The target is a dinitrogenase iron-molybdenum cofactor biosynthesis domain-containing protein from the Terrabacteria group.

Target sequence: MTTMCIPVTGDGAIDPRWGKARRVAIAQADPETIRDWQEYEVSWDALHDTGTEGAHHARIARFIREHHVETVVAGHMGPGMQRMLHTMGVTVYLGASGPAKQGAAAAAGLDHDEATHRPPGTG

Starting minibinder sequence: SLIKEKKDQILEIIKALLKSFFGPDGNNINASGYTLDETIEIFKQRLAAIGISEQDIKDYAELFRIIAEIGIERRAQ

In silico complex, binder last:
Amino acid sequence: MTTMCIPVTGDGAIDPRWGKARRVAIAQADPETIRDWQEYEVSWDALHDTGTEGAHHARIARFIREHHVETVVAGHMGPGMQRMLHTMGVTVYLGASGPAKQGAAAAAGLDHDEATHRPPGTG
Amino acid sequence: SLIKEKKDQILEIIKALLKSFFGPDGNNINASGYTLDETIEIFKQRLAAIGISEQDIKDYAELFRIIAEIGIERRAQ
């Protein structure tokens, strides 16, 4: 089971944007189960242009730390944000669309497959 | 736009300094012989050397600390 963060629209779909998301969901997920689905108004869309890029990255990193996020599911994400999340040890699944809970379950399936067949010492 | 072009460079400096701080195996805090605060000061100096503004340095130093603190928490588990 992984702590997952997914940007969401008001109608429960995956918001295609990560860095400019207004709302995100946090849930515990594995291939069969989604638990403790909670949504937060993060207003990253409005806050992005109020400061520096460093402030924006720090805001998102602080949220990741606060909620112990291990996996991010999104439509698209710029290379800088992908690099930041990778450095933080967060797994990122891109190209997701449609209902957010279905996207979370699909990503949890991919996360499980990576854990069960990744060879030791992969470099 | 210049800061955007340097963003990847900044993030690579963070990665390199965190690797030094936690050591080659990632199992140690202060493996470099520097405290977190000293490592952050080195980070700030490197950003200044490539022309990053004081405000951007301050904000990216906050990012550095957050990432480092996550790494420390993981190692304490």

All structures and binding outcomes described here are predicted by computation, and none has been measured.

The first step puts phenylalanine in place of Leu18, in the binder's first helix, and predicted affinity falls sharply. The leucine only grazes target Thr87, and with phenylalanine the binder can no longer be placed reliably on the target. The ring may be too bulky here. The starting design remains the template, the best design so far and the one that receives the next mutation.

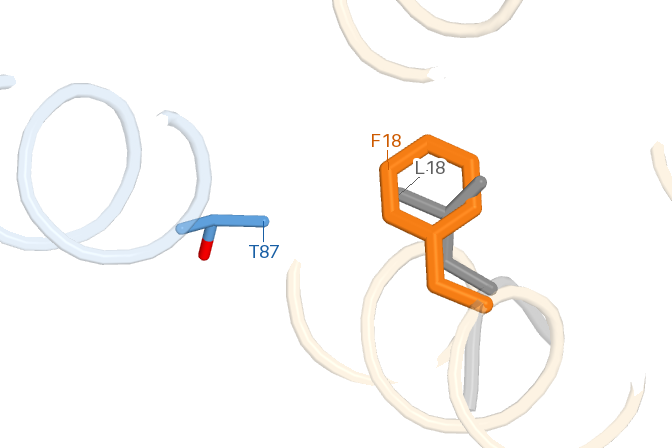
Phenylalanine in place of Leu18 near target Thr87, with the old side chain gray, the new one orange and the target residue blue. In every panel, a dashed line is a polar contact in that particular model; the text goes by what most predictions agree on, which may be fewer bonds.

Glutamate in place of Lys15, on the same helix, gives a far better predicted binder. The lysine merely brushes target His86 and Thr87, whereas the glutamate forms a salt bridge with target Arg83. Binder Asp8 loses its own bridge to that arginine, but exchanging a like charge for an opposite one probably outweighs the loss. This variant becomes the template.

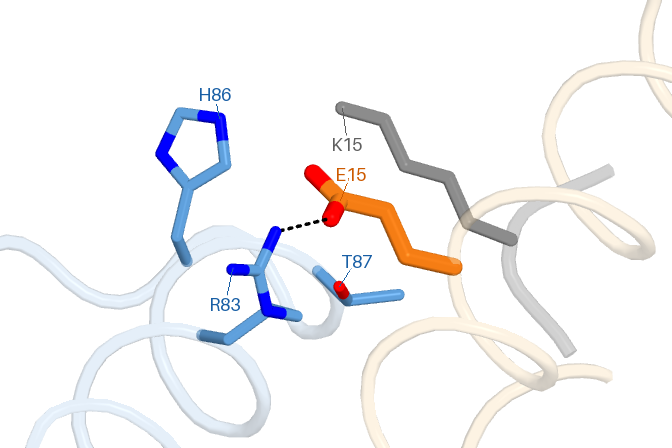
Glutamate in place of Lys15, with target Arg83, His86 and Thr87.

Glutamine in place of Glu15, together with tyrosine in place of Arg74 in the third helix, is predicted to be very damaging. Glutamine hydrogen-bonds to target Arg83 and Thr87 but cannot form the salt bridge. Tyrosine rests against target Pro119 and Pro120, giving up the arginine's hydrogen bond to the backbone of target Met88. Either loss could be responsible, and neither mutation is kept.

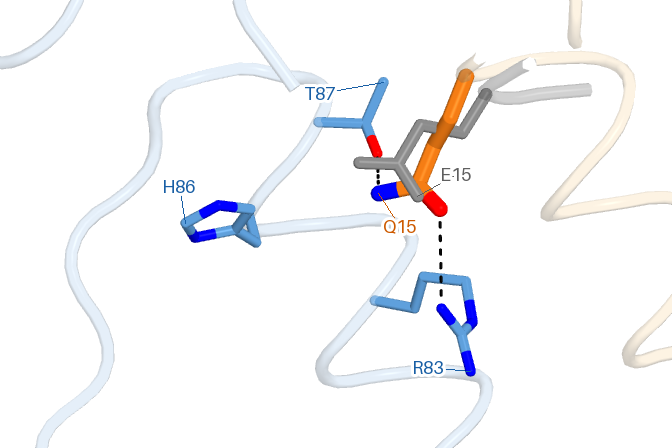
Glutamine in place of Glu15, beside target Arg83, His86 and Thr87.

With tryptophan in place of Leu11, in the first helix, predicted affinity hardly moves. The leucine lies against target His57, Gly80 and Met84; the indole keeps these neighbors and adds Arg83. Binder Lys7 and Glu12 lose contact with target His57 and Arg83, respectively, which may offset the added surface. The template is unchanged.

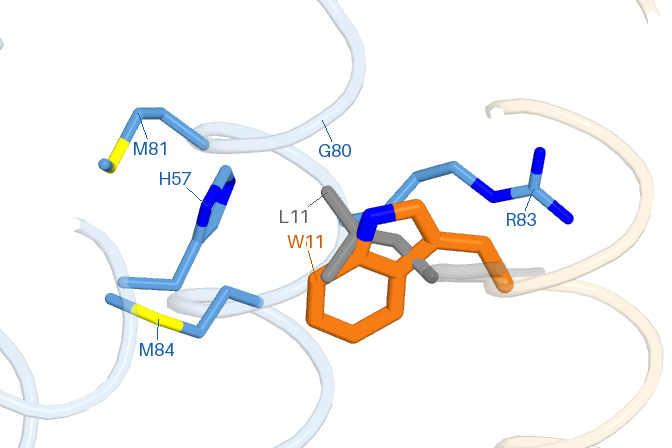
Tryptophan in place of Leu11, among target His57, Gly80, Arg83 and Met84.

Aspartate in place of Leu11 makes a much poorer predicted binder. The short carboxylate loses the leucine's contacts with target His57 and Met84 and scarcely reaches Gly80 or Arg83. A charge that is partly shielded from water without gaining a salt bridge is usually costly, and that is a likely explanation here. Leucine stays.

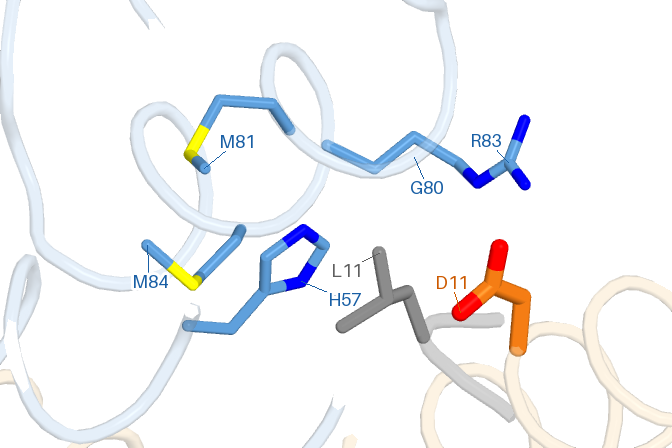
Aspartate in place of Leu11, with target His57, Gly80, Arg83 and Met84.

The next step puts aspartate in place of Glu12, and predicted affinity rises. In the template this first-helix glutamate simply leans on target Arg83, while the shorter aspartate forms a salt bridge with it. Bridges also return between binder Asp8 and target Arg83, and between binder Lys7 and target Glu53. Since the charge is the same, the benefit seems to come from its placement. Asp12 joins the template.

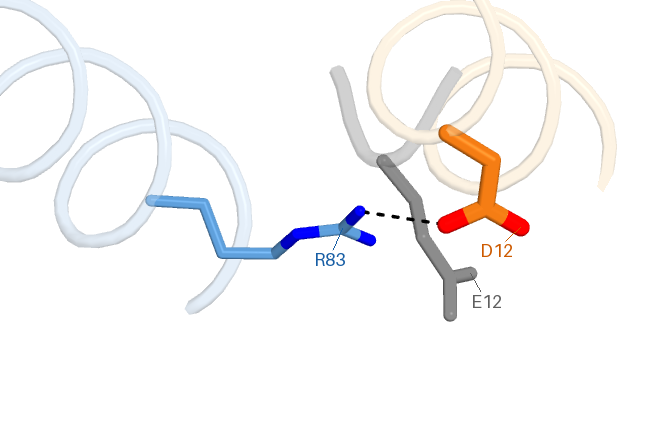
Aspartate in place of Glu12, next to target Arg83.

Isoleucine in place of Asp59, in the third helix, is predicted to be severely damaging and is not kept. Both side chains sit against target Gly54 and Ala55, but only aspartate can hydrogen-bond to Thr52 in the adjoining target loop. Binder Asp56 also loses its hydrogen bonds to target Thr52 and the Gly54 backbone. Hydrophobic contact appears to be a poor substitute for a polar partner at the start of this target helix.

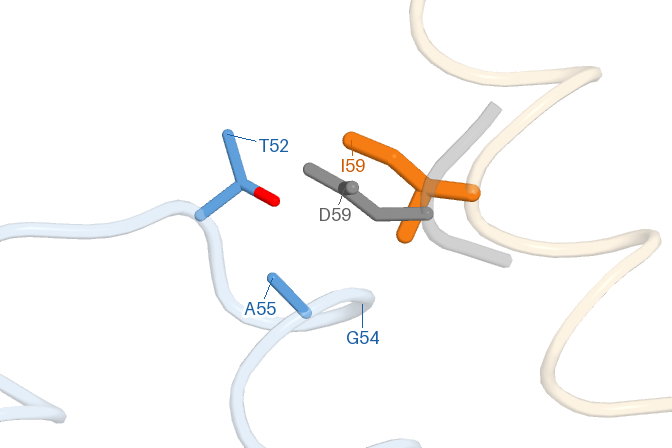
Isoleucine in place of Asp59, with target Thr52, Gly54 and Ala55.

Tryptophan in place of Lys4 and glutamine in place of Leu11 are together predicted to be tolerated, without gain. Near the binder's amino terminus, the lysine just reaches target Pro79, and the tryptophan finds no lasting partner. Glutamine gives up the leucine's contact with target Gly80, stays against Arg83 and hydrogen-bonds to Thr87. Position 11 thus seems to accept an uncharged polar group. The template stands.

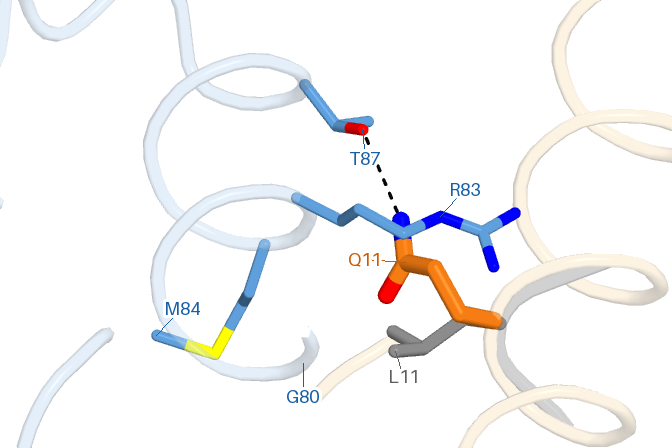
Glutamine in place of Leu11, among target Gly80, Arg83, Met84 and Thr87.

Aspartate in place of Glu69, in the third helix, leaves predicted affinity about level. The shorter acid still touches target Arg65 but loses the glutamate's salt bridge to it. That bridge may be dispensable because binder Glu73 can pair with the same arginine. The template retains glutamate.

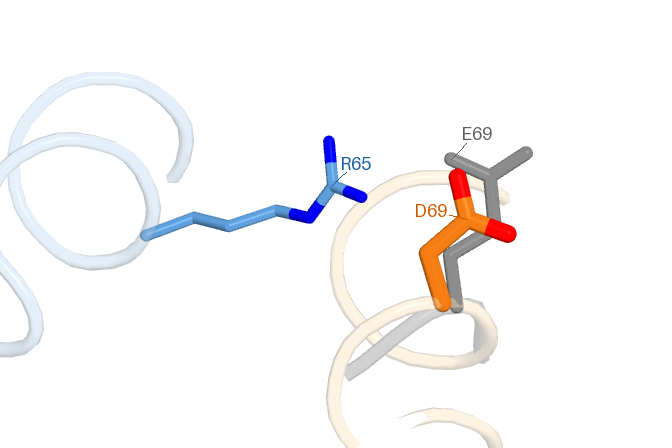
Aspartate in place of Glu69, beside target Arg65.

Methionine in place of Leu11 yields neither a better nor a poorer predicted binder, and is not carried forward. The leucine meets target Gly80 and Arg83, while the flexible methionine meets Arg83 and Met84, apparently an even exchange of nonpolar contacts.

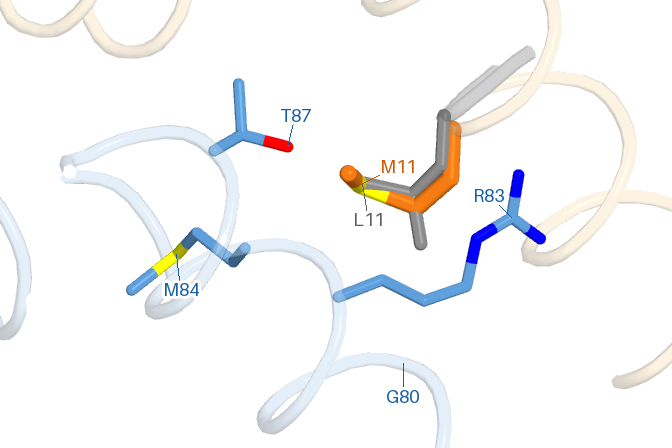
Methionine in place of Leu11, with target Gly80, Arg83, Met84 and Thr87.

When asparagine is put in place of Tyr60, in the third helix, predicted affinity falls steeply. The tyrosine covers target Glu53 and Gly54; asparagine keeps only Gly54, although it hydrogen-bonds to that residue's backbone. The binder shifts on the target, and its Lys7 and Asp8 lose their salt bridges to target Glu53 and Arg83. Glycine leaves backbone exposed, and a broad ring lying over it may help set the binder's orientation. Tyrosine is retained.

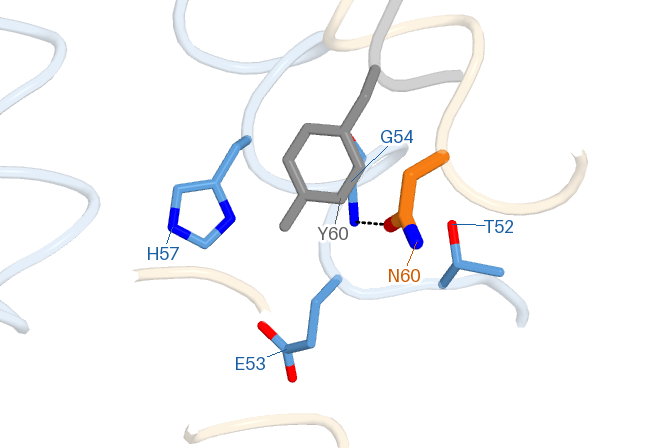
Asparagine in place of Tyr60, near target Thr52, Glu53, Gly54 and His57.

Valine in place of Ile66, further along that helix, is predicted to be tolerated. Though one carbon smaller, it touches the same target residues, Ala61, Arg62 and Arg65. Binder Asp56 loses its hydrogen bonds to the target at no evident cost, which suggests that the earlier damage from isoleucine at position 59 arises mainly at that position itself. The template keeps Ile66.

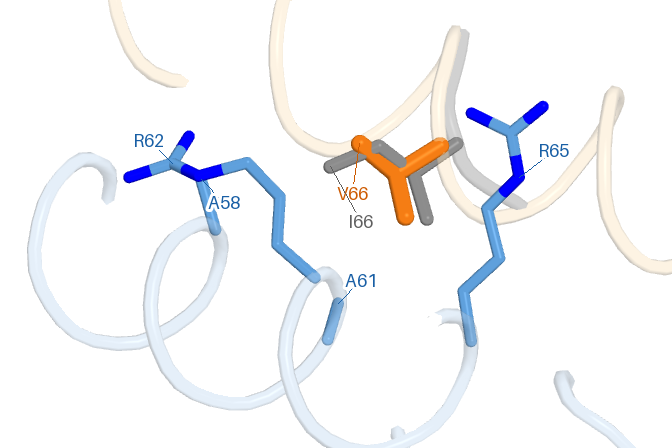
Valine in place of Ile66, with target Ala58, Ala61, Arg62 and Arg65.

Combining glutamate in place of Lys4 with aspartate in place of Glu15 produces a poorer predicted binder. Position 4 goes from a glancing contact with target Pro79 to no persistent contact, while Asp15 preserves the salt bridge to target Arg83 and adds a hydrogen bond to Thr87. These contacts do not explain the decline, and both mutations are set aside.

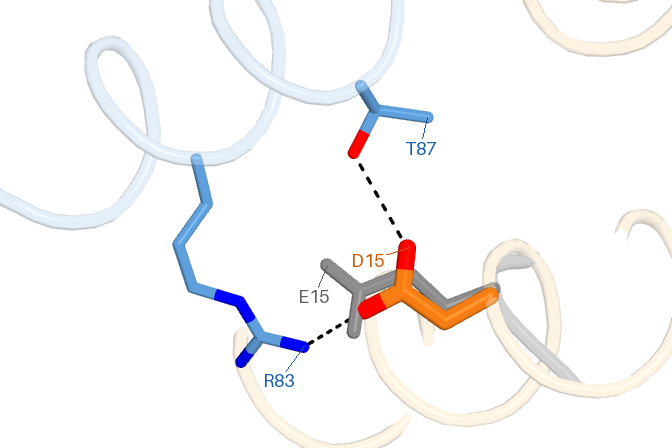
Aspartate in place of Glu15, beside target Arg83 and Thr87.

Aspartate in place of Leu63, in the middle of the third helix, is predicted to be highly damaging. The leucine nestles among target His57, Ala58 and Met84, spanning two target helices, whereas the variant has no dependable bound arrangement. Burying a carboxylate in this largely nonpolar site probably disrupts the center of the interface. The template keeps its leucine.

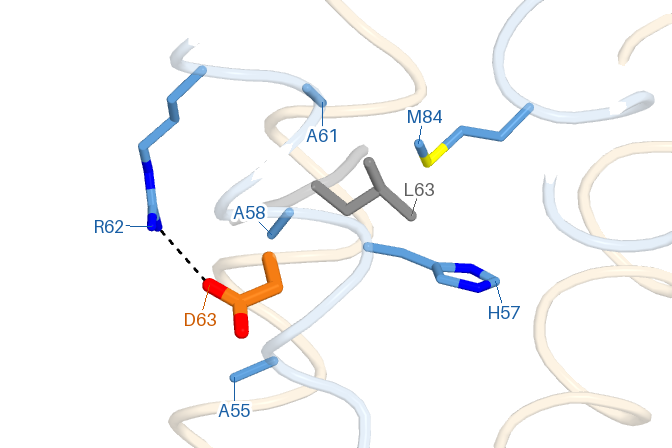
Aspartate in place of Leu63, among target His57, Ala58, Ala61 and Met84.

With phenylalanine in place of Ile67 and aspartate in place of Glu69, both in the third helix, predicted affinity falls a long way. The isoleucine touches target Met88, and the ring extends to Met84 and Thr87 as well; Asp69 here keeps the bridge to target Arg65. Because the aspartate alone is tolerated on this template, phenylalanine is the likely cause, its extra contacts perhaps reflecting crowding. Neither is adopted.

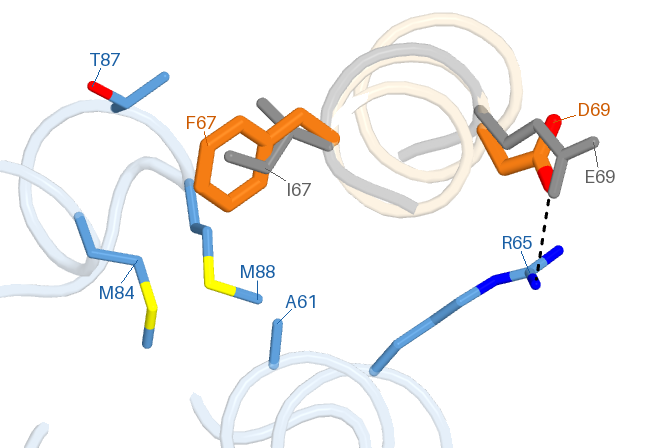
Phenylalanine in place of Ile67 and aspartate in place of Glu69, with target Arg65, Met84, Thr87 and Met88.

Aspartate in place of Glu62, paired with methionine in place of Leu63, makes a far poorer predicted binder. The glutamate lies against target Ala58 and forms a salt bridge with Arg62, but aspartate hardly reaches either. Methionine retains the leucine's target neighbors, His57, Ala58 and Met84, while binder Asp56 and Tyr60 lose contacts. The broken bridge is a plausible cause, though this step cannot separate the two mutations. The template is unchanged.

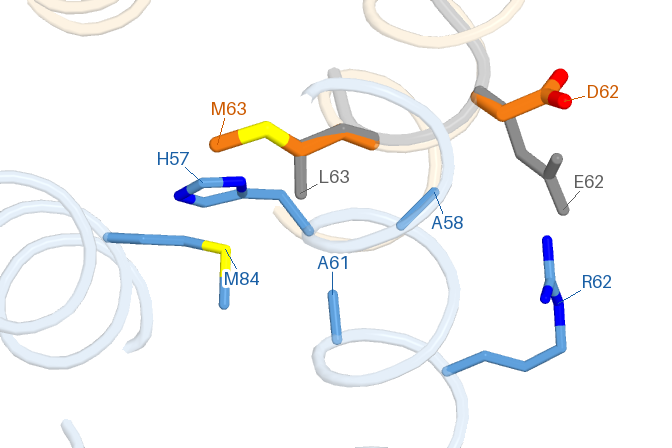
Aspartate in place of Glu62 and methionine in place of Leu63, with target His57, Ala58, Arg62 and Met84.

Tryptophan in place of Leu11, together with threonine in place of Ile70 in the third helix, is predicted to be advantageous. The indole adds target Met84 to the leucine's contacts with Gly80 and Arg83, and threonine keeps target Arg65 while gaining Met88. Binder Arg74 gains a hydrogen bond to the backbone of target Val69, although binder Asp8 and Asp56 lose contacts. Tryptophan alone is neutral on an earlier template, so the benefit may come from threonine or from the combination. Both enter the template.

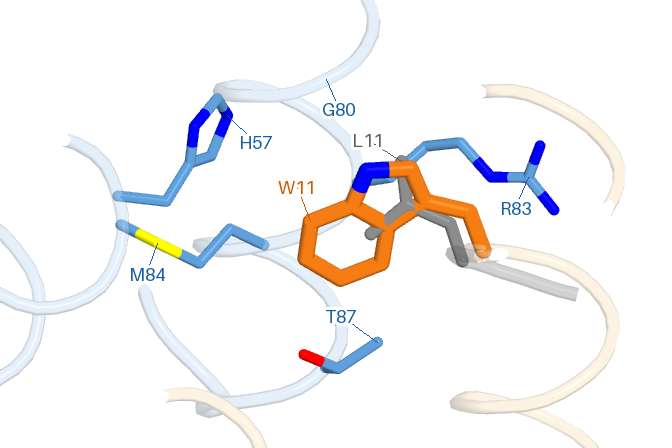
Tryptophan in place of Leu11, with target His57, Gly80, Arg83, Met84 and Thr87.

Another step puts aspartate in place of Glu15 and valine in place of Ile66, and predicted affinity holds steady. Aspartate maintains the bridge to target Arg83 and turns a simple contact with Thr87 into a hydrogen bond. Valine stays against target Ala61 and Arg62 but no longer reaches Ala58. Both shorter side chains seem to preserve the main interactions, and neither is carried forward.

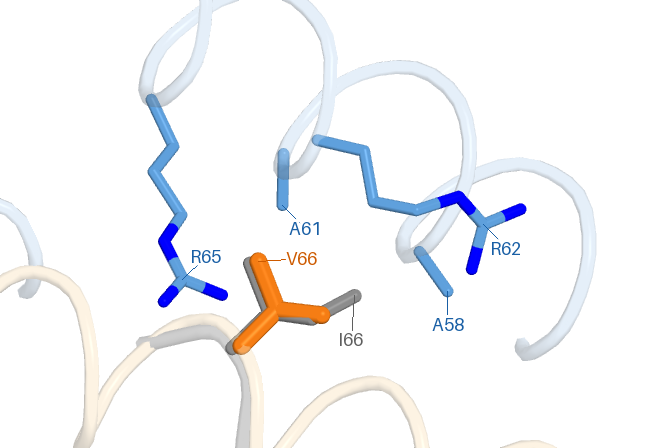
Valine in place of Ile66, near target Ala58, Ala61, Arg62 and Arg65.

Threonine in place of Ile67 gives a poorer predicted binder and is not kept. The isoleucine rests on target Thr87 and Met88. Threonine touches these and Met84 too, but binder Trp11 loses contact with target Arg83 and Met84. A hydroxyl probably suits this methionine-rich patch less well than a hydrocarbon does.

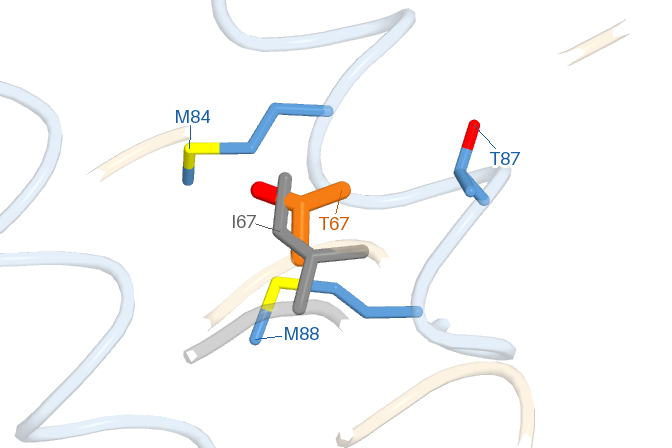
Threonine in place of Ile67, with target Met84, Thr87 and Met88.

The best design overall carries Trp11, Asp12, Glu15 and Thr70. It is a far better predicted binder than the starting design, and its interface is modelled with confidence.

Final sequence: SLIKEKKDQIWDIIEALLKSFFGPDGNNINASGYTLDETIEIFKQRLAAIGISEQDIKDYAELFRIIAETGIERRAQ

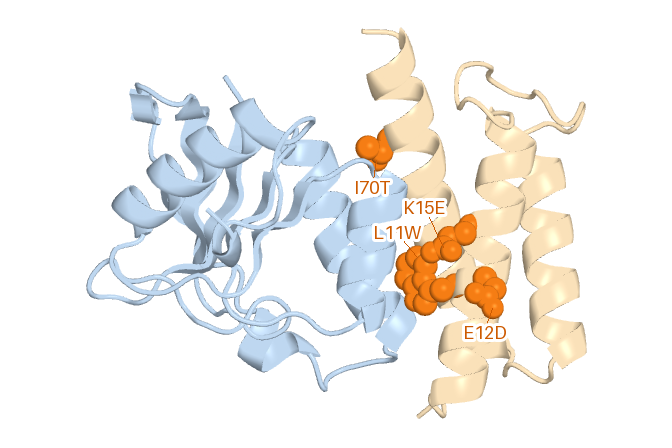
The final complex, with the target pale blue, the binder pale orange and the side chains that differ from the start as orange spheres.

The predictions favor a binder whose first and third helices present a closely fitted nonpolar center bordered by acids. In the center, binder Leu63 and Ile67 suit the target surface formed by His57, Ala58, Met84, Thr87 and Met88, and position 66 takes isoleucine or valine. Binder position 11 accepts several uncharged side chains, with tryptophan doing best when accompanied by Thr70. Around this center, binder Asp12 and Glu15 pair with target Arg83, binder Glu62 with target Arg62, and binder Glu69 and Glu73 with target Arg65, although the bridge from position 69 appears dispensable. At one end, the models prefer binder Asp59 hydrogen-bonded to target Thr52 and binder Tyr60 lying over target Gly54.

On the binder, the predictions disfavor aspartate at 11 or 63, lysine at 15, phenylalanine at 18 and probably at 67, threonine at 67, isoleucine at 59 and asparagine at 60. Shortening Glu62 is also suspect. Touching more of this target does not by itself raise predicted affinity; the size, polarity and reach of each side chain need to match the surface it meets.